User: Which surface of the DUF465 domain-containing protein from Pseudomonas does this nanobody cover?

Target: MPVKHDLLADLKLNKEELAQHRSKDPRLHQLLDQYDNVDKEVLAAESALAADGPLRTLKERRLKVKKQIVERLRGL

Starting binder: QVQLVESGGGLVQPGGSLRLSCAASGFFILYVALNWYRQVPGQGLEWVTSIYLSGDIFYADSVKGRFTVSRDNPKSTVSLQMNSLKPEDTGVYYCMAIFADGKLELHWGQGTQVTVSS

Predicted complex (target, then binder):
């Protein structure tokens, strides 16, 4: 069963708060789009019967994008 | 209605080459990943390679250095170049595309036979 990360819970934001941040910050908007895209690729890799290497690589990329989102929300 | 069609299979001698193609109709620009699998006689389905929309490419260890996957977006095709073929590569090769638009949808082709034999 694919495991989906709950980005909102990790950020401690609700949907409305995130949407407000997204509308006011074009860079955050870009980072959230990047997160969504790599999250889709992780889900696809989990479904593909692939070796663990591809899944690990994609999960690491997703984590890096999430770290950038956290840093951006801290006002950096 | 979504369809994937593989082509390019055939009979080849050991050490030879074949190029498989997977053509998609209906939704090619929306898939997240396209995968090649093979069904080897007497064995289960084996993953061969994946190419992601991001450009990432992954290969099974058994085919690294011999097989190359590539994508031709204008032609809505993905190709698998198979070099230095071995009898162990014999099998039915399937492409499978994954959509991820709110949910995962998996679409399989019908398969194309590859036979490596002297």
């Amino acid at each position: 069963m694919p495991v989906k990360h709950d980005l909102l819970a990790d950020l401690k934001l609700n949907k409305e708060e995130l949407a407000q941040h997204r509308s006011k910050d074009p860079r955050l908007h870009q980072l959230l789009d990047q997160y969504d895209n790599v999250d889709k690729e992780v889900l696809a890799a989990e479904s593909a019967l692939a070796a663990d290497g591809p899944l690990r690589t994609l999960k690491e990329r997703r984590l890096k994008v999430k770290k950038q989102i956290v840093e951006r929300l801290r006002g950096l | 209605q979504v369809q994937l069609v593989e082509s390019g299979g055939g009979l080849v001698q050991p050490g030879g080459s074949l190029r498989l193609s997977c053509a998609a109709s209906g939704f090619f620009i929306l898939y997240v990943a396209l995968n090649w699998y093979r069904q080897v006689p007497g064995q289960g389905l084996e993953w061969v390679t994946s190419i992601y929309l991001s450009g990432d490419i992954f290969y099974a260890d058994s085919v690294k250095g011999r097989f190359t996957v590539s994508r031709d977006n204008p032609k809505s095709t993905v190709s698998l170049q198979m070099n230095s073929l071995k009898p162990e590569d014999t099998g039915v090769y399937y492409c499978m595309a994954i959509f991820a638009d709110g949910k995962l949808e998996l679409h399989w082709g019908q398969g194309t036979q590859v036979t490596v034999s002297s």

Advisor: A mostly helical patch running from target Lys40 to Arg61, with a loop around Ala50 and Ala51. All structures here are modeled, and each binding outcome is a prediction drawn from them, not a measurement. Numbering is sequential along each chain, without an antibody scheme.

The binder's CDR1 rests Val32 on target Lys40 and Glu41. CDR2 reaches across Glu41, Pro54 and Arg61, while CDR3 covers Lys40, Leu43 and Ala44. Framework residues Tyr37 and Trp47 meet the region around the target's loop.

User: Is binding diminished in the binder mutant with leucine 53 to histidine, serine 54 to threonine, aspartate 56 to tryptophan and alanine 100 to glutamate?

Advisor: Yes, predicted binding is greatly diminished, and no reliable pose emerges. Originally, binder Ser54 hydrogen-bonds to target Glu41, and binder Asp56 forms a salt bridge with target Arg61. Tryptophan replaces that charge with bulk, though any of the mutations could be responsible. The starting design remains the incumbent, the best so far and the base for the next mutant.

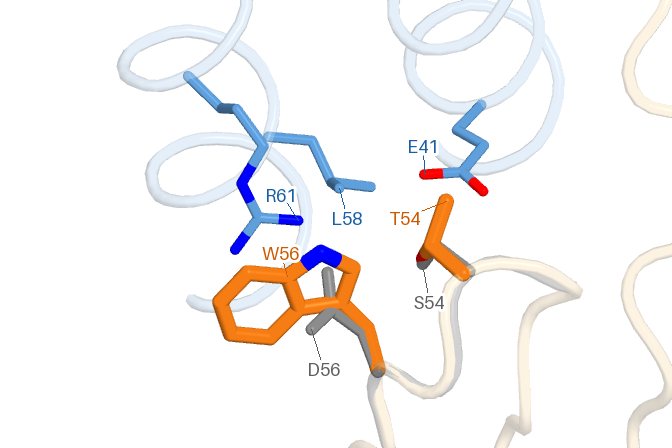
Mutations to Trp56 and Thr54 overlaid on the incumbent's pose, with old side chains gray, new ones orange, and target Glu41, Leu58 and Arg61 blue. The close-ups each come from a single predicted structure, whose polar contacts are dashed; the text counts only contacts that most of the models share.

User: Gain, loss or no change from tyrosine 52, aspartate 56 and alanine 100 each to asparagine, plus leucine 104 to isoleucine?

Advisor: A large predicted loss. Binder Tyr52 in CDR2 lies against target Glu41, Ala45 and Leu58. Asparagine is probably too small and polar to replace that ring, although the mutant's placement is uncertain.

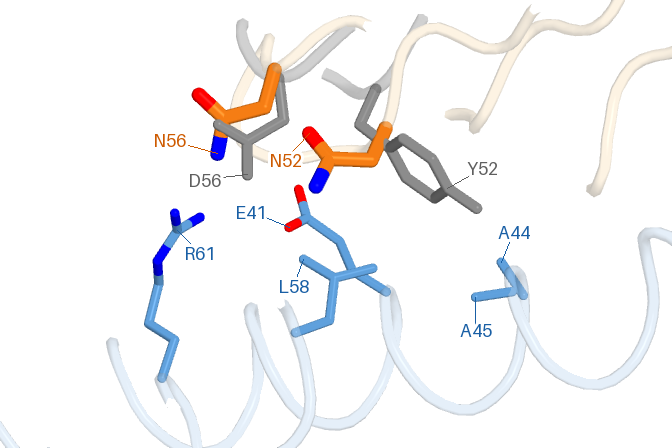
Mutations to Asn52 and Asn56 on the incumbent's pose, near target Glu41, Leu58 and Arg61.

User: Is it true that tyrosine 52 to asparagine, phenylalanine 58 to glutamate, alanine 100 to aspartate and leucine 104 to methionine would leave binding unaffected?

Advisor: No, binding is predicted to drop. Binder Phe58 normally covers target Pro54 and Thr57. Removing it along with binder Tyr52 plausibly strips CDR2 of nonpolar packing, but there is no dependable pose to check.

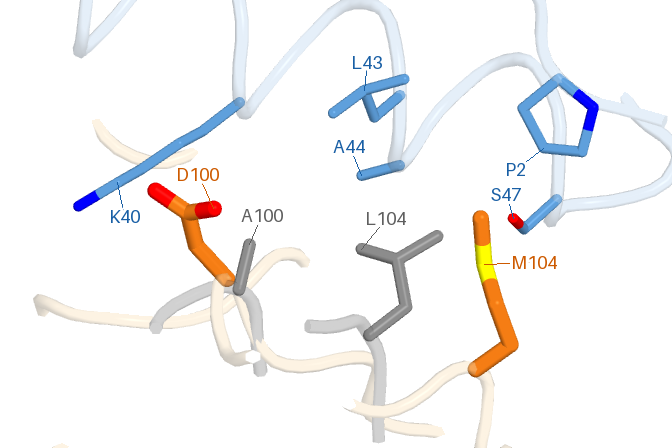
Mutations to Met104 and Asp100 on the incumbent's pose, near target Lys40 and Leu43.

User: What is the expected outcome of asparagine 35 to serine, aspartate 56 to threonine, phenylalanine 58 to tyrosine and leucine 104 to isoleucine?

Advisor: Probably diminished binding. Threonine cannot keep the salt bridge to target Arg61, and tyrosine adds a hydroxyl to the ring covering target Pro54. The new contacts are unresolved, so the cause stays open.

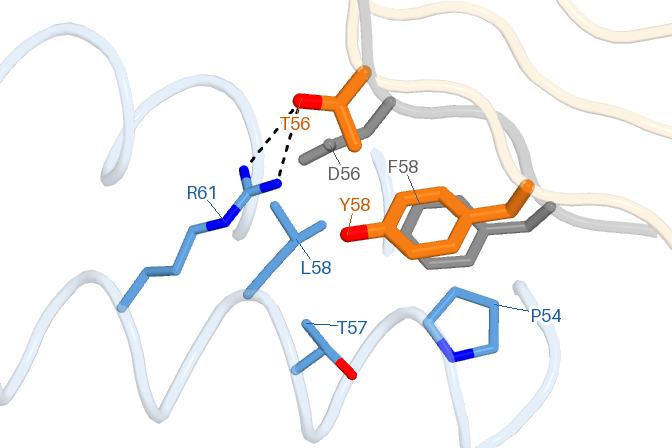
Mutations to Tyr58 and Thr56, with target Pro54, Thr57 and Arg61.

User: Would alanine 100 to valine and leucine 104 to proline make the binder better?

Advisor: Probably, yes, by a wide margin. In CDR3, Val100 keeps the contact with target Lys40, while Pro104 keeps target Leu43 and adds Ser47. Valine offers more nonpolar surface to lysine's hydrocarbon stem, and proline may stiffen the loop, though their shares cannot be separated. This mutant becomes the incumbent.

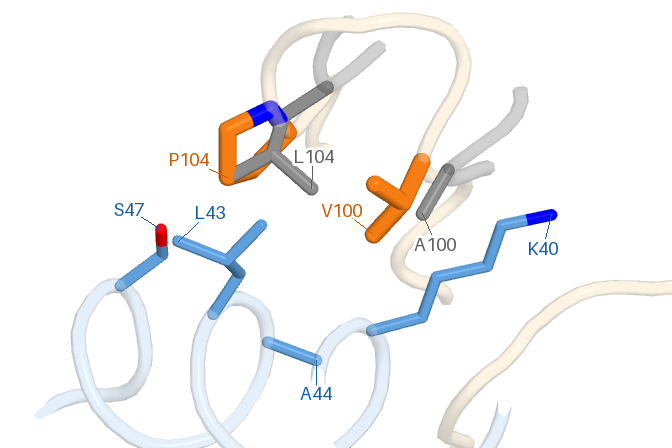
Mutations to Pro104 and Val100, with target Lys40, Leu43 and Ser47.

User: Is binding diminished with leucine 53 to glutamine, phenylalanine 99 to threonine, aspartate 101 to arginine and leucine 106 to asparagine?

Advisor: No; it is predicted to be enhanced. Where CDR3's Leu106 only grazes target Ser47, Asn106 hydrogen-bonds to both its side chain and its backbone. An amide suits those polar groups and may explain the gain, though it is not tested alone. Binder position 53 still just brushes target Glu41, and binder positions 99 and 101 make no lasting contact before or after. All four mutations carry forward.

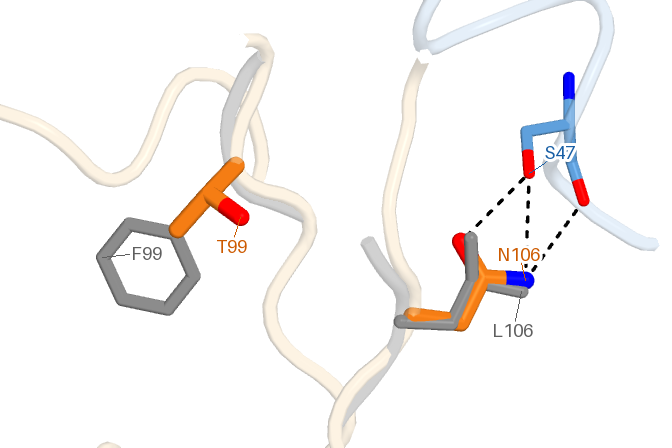
Mutations to Asn106 and Thr99, with target Ser47.

User: Gain, loss or no change from valine 32 to glutamate, phenylalanine 58 to tyrosine, isoleucine 98 to methionine and valine 100 to phenylalanine?

Advisor: A heavy computed loss, without a settled pose. Binder Val32 sits against target Lys40, Glu41 and Ala44, so glutamate there might be repelled by Glu41. Methionine and phenylalanine could also disturb CDR3's fit over target Ala44, Ala48 and Lys40.

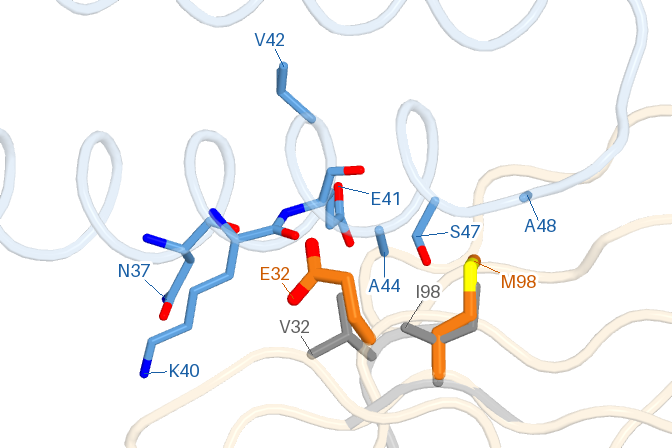
Mutations to Glu32 and Met98 on the incumbent's pose, near target Lys40, Glu41 and Ala44.

User: Is it true that tyrosine 52 to tryptophan, aspartate 56 to asparagine and valine 100 to lysine would leave binding unaffected?

Advisor: No, modeled binding drops sharply. The mutant cannot be placed reliably, but lysine would bring a like charge to the position touching target Lys40. Tryptophan may also be too large for tyrosine's place against target Ala45 and Leu58.

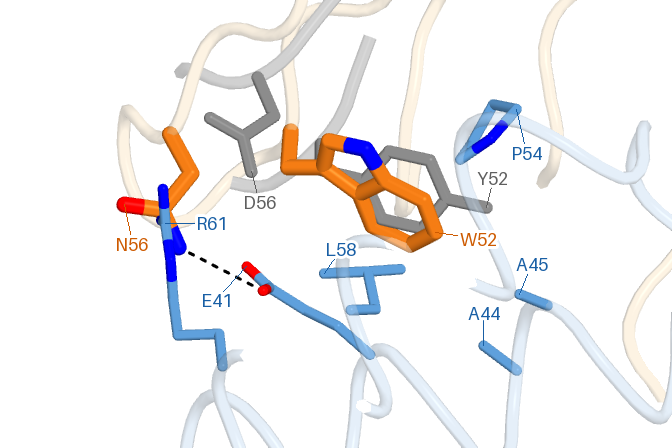
Mutations to Trp52 and Asn56, with target Glu41, Ala45, Leu58 and Arg61.

User: What is the expected outcome of tyrosine 31 to proline, aspartate 56 to leucine and lysine 103 to arginine?

Advisor: Probably improved binding. The incumbent's Asp56 pairs with target Arg61 but also lies near the negative target Glu41. Leucine rests against Arg61 instead, and relief from repulsion may outweigh the lost salt bridge. Binder positions 31 and 103 have no persistent contacts either way, yet could contribute indirectly. All three mutations join the incumbent.

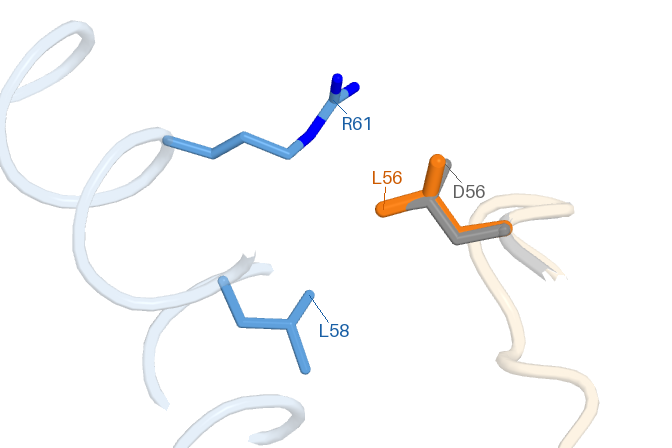
Aspartate 56 to leucine, with target Leu58 and Arg61.

User: Would leucine 56 to aspartate and phenylalanine 58 to aspartate make the binder better?

Advisor: Probably not; it looks worse. The modeled pose changes, and both aspartates form salt bridges with target Arg27. These apparently fail to repay the lost packing on target Pro54, Thr57 and Arg61.

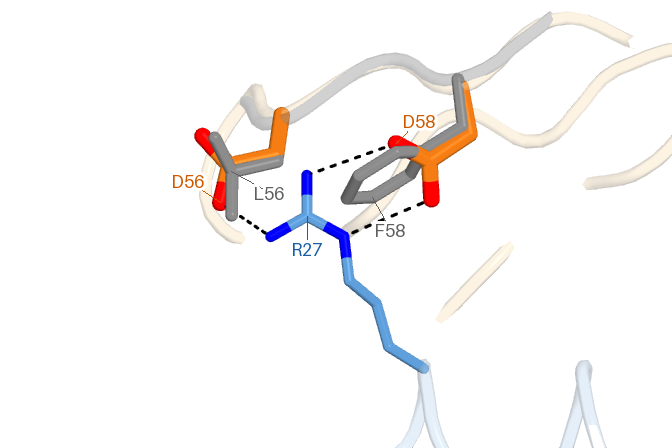
Mutations to Asp58 and Asp56 near target Arg27, with the incumbent overlaid on the mutant's pose.

User: Is binding diminished with valine 32 to tryptophan, glutamine 53 to asparagine, proline 104 to serine and asparagine 106 to tyrosine?

Advisor: Yes, severely in the prediction, which yields no trustworthy pose. Tryptophan may crowd the target helix at Lys40 and Glu41, while CDR3 gives up both the proline and the amide that meet target Ser47.

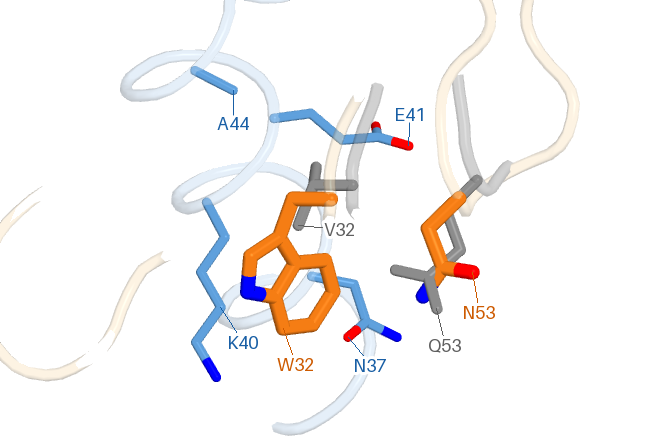
Mutations to Trp32 and Asn53, with target Lys40, Glu41 and Ala44.

User: Gain, loss or no change from asparagine 35 to histidine, serine 54 to threonine, leucine 56 to phenylalanine and glycine 102 to leucine?

Advisor: A predicted loss, which the contacts do not explain. Binder Thr54 keeps the hydrogen bonds to target Glu41, and binder Phe56 touches target Thr57 and Leu58 as well as Arg61. The other two mutated residues hardly reach the target. Extra contact need not mean a better fit.

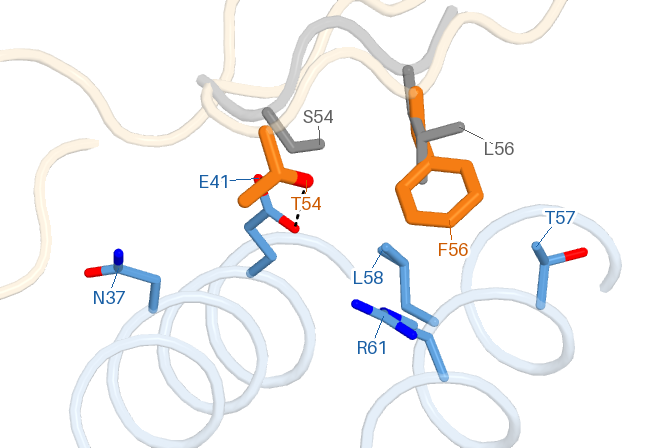
Mutations to Phe56 and Thr54, with target Glu41, Thr57, Leu58 and Arg61.

User: Is it true that valine 32 to arginine, serine 54 to histidine, leucine 56 to glutamine and asparagine 106 to leucine would leave binding unaffected?

Advisor: No, expected binding falls steeply. Leucine's side chain cannot hydrogen-bond to target Ser47, and arginine and histidine may not fit where small residues meet target Glu41. With the pose uncertain, these remain guesses.

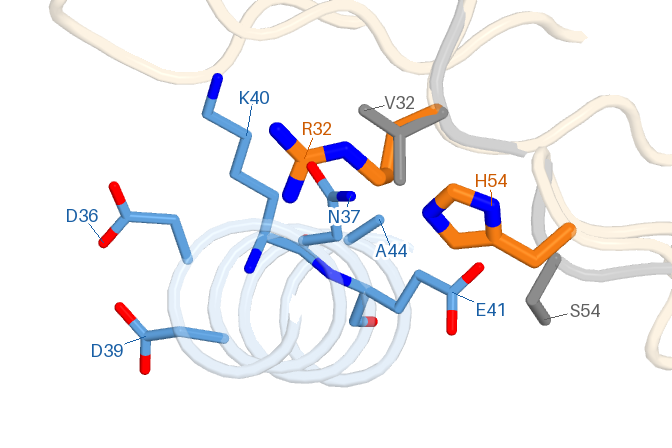
Mutations to Arg32 and His54 on the incumbent's pose, near target Asn37, Lys40 and Glu41.

User: What is the expected outcome of valine 32 to proline, isoleucine 98 to valine and proline 104 to arginine?

Advisor: Probably much diminished binding. Binder position 32 loses target Ala44, and the shorter Val98 loses target Ala48. Binder Arg104 adds a hydrogen bond to target Leu43's backbone, but binder Asn106 loses its bond to target Ser47's backbone, and other contacts shift. Poorer coverage of the alanines may be part of the cost.

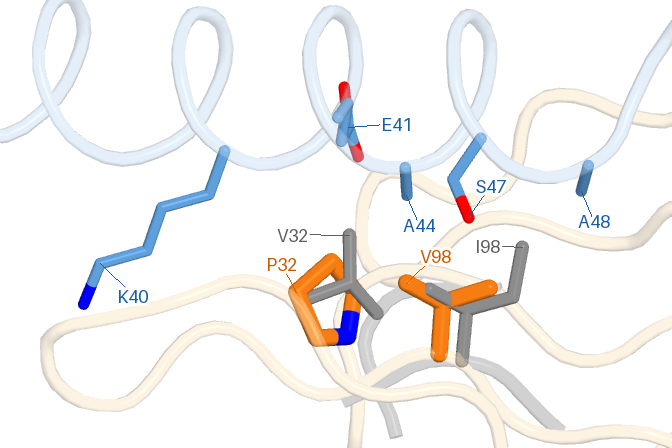
Mutations to Pro32 and Val98, with target Lys40, Ala44 and Ala48.

User: Would tyrosine 52 to arginine, phenylalanine 58 to aspartate and isoleucine 98 to glycine make the binder better?

Advisor: Probably not; it looks far worse, and no convincing complex forms in the model. Two rings become charged side chains and isoleucine's bulk disappears, presumably leaving target Ala44, Ala45, Ala48 and Pro54 short of nonpolar partners.

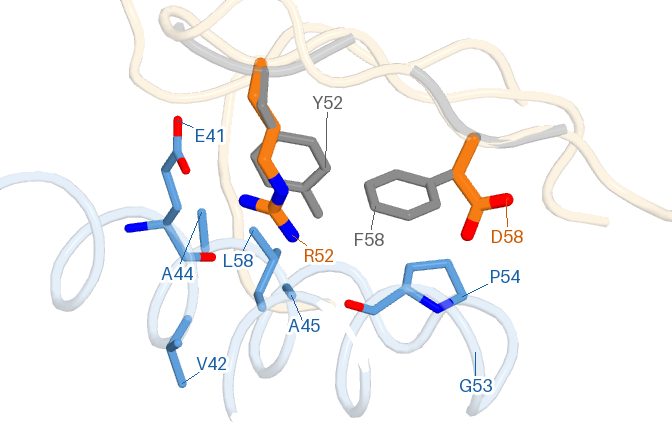
Mutations to Arg52 and Asp58 on the incumbent's pose, near target Glu41, Ala45 and Pro54.

User: Is binding diminished with tyrosine 52 to histidine, serine 54 to tyrosine, glycine 102 to asparagine and asparagine 106 to arginine?

Advisor: Yes, predicted binding is diminished. Binder His52 hydrogen-bonds to target Glu41 but loses Ala45 and Leu58, while binder Tyr54 bonds to target Asn37 instead of Glu41. Binder Arg106 retains only the backbone bond to target Ser47. Packing also shifts elsewhere, and the new contacts seem not to cover the losses.

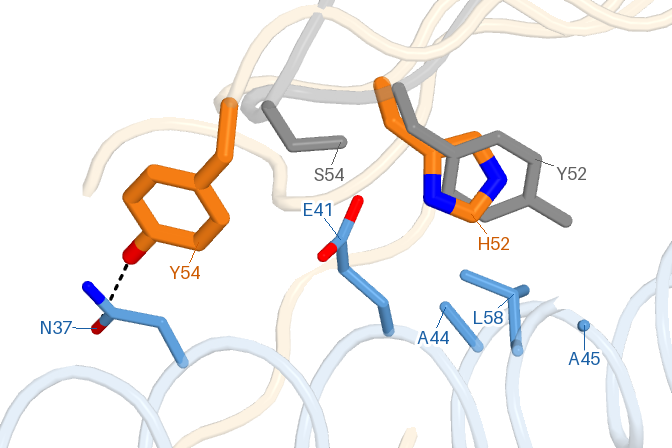
Mutations to His52 and Tyr54, with target Asn37, Glu41, Ala45 and Leu58.

User: Gain, loss or no change from tyrosine 52 to histidine, phenylalanine 58 to isoleucine, glycine 102 to isoleucine and asparagine 106 to threonine?

Advisor: A large modeled loss, with no clear pose. The smaller CDR2 side chains may cover target Pro54 and Leu58 poorly, and threonine may not reach target Ser47 as asparagine does.

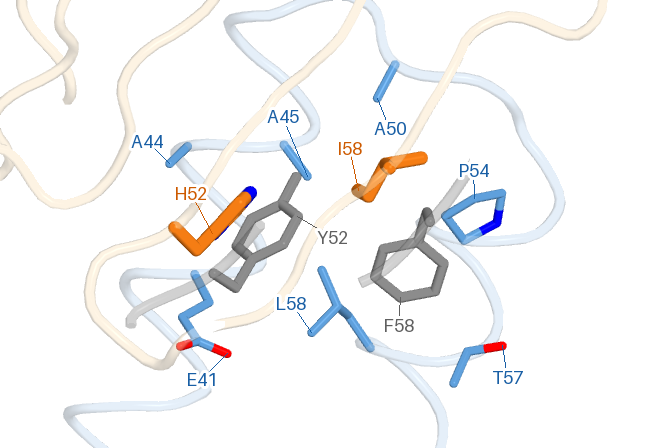
Mutations to His52 and Ile58, with target Glu41, Pro54 and Leu58.

User: Which design is best overall, and what does this target want?

Advisor: The incumbent, with Pro31, Gln53, Leu56, Thr99, Val100, Arg101, Arg103, Pro104 and Asn106. It is predicted to bind far better than the start, with moderate confidence in its interface.

Final binder: QVQLVESGGGLVQPGGSLRLSCAASGFFILPVALNWYRQVPGQGLEWVTSIYQSGLIFYADSVKGRFTVSRDNPKSTVSLQMNSLKPEDTGVYYCMAITVRGRPENHWGQGTQVTVSS

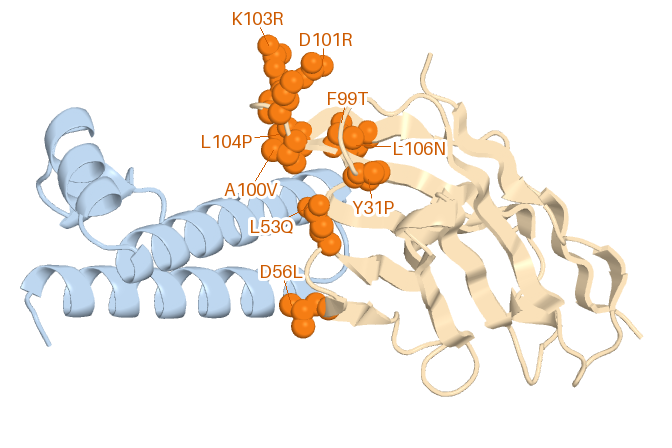
The final complex, with the target pale blue, the binder pale orange and mutated side chains as orange spheres.

The predictions favor nonpolar coverage supported by a few hydrogen bonds. The binder's aromatic Trp47, Tyr52 and Phe58 cover the target's loop and nearby Ala45, Pro54 and Leu58. Its aliphatic Val32, Ile98, Val100 and Pro104 follow the target helix from Lys40 to Ala48, and its uncharged Leu56 meets target Arg61. Small polar side chains, Ser54 and Asn106, hydrogen-bond to target Glu41 and Ser47 respectively, while binder Tyr37 bonds to target Ala48's backbone.

They disfavor mutants that replace binder Tyr52 or Phe58, shorten Ile98, or put charge or bulk at binder positions 32 and 100. Because the mutations come in groups, each preference for a single position is an inference.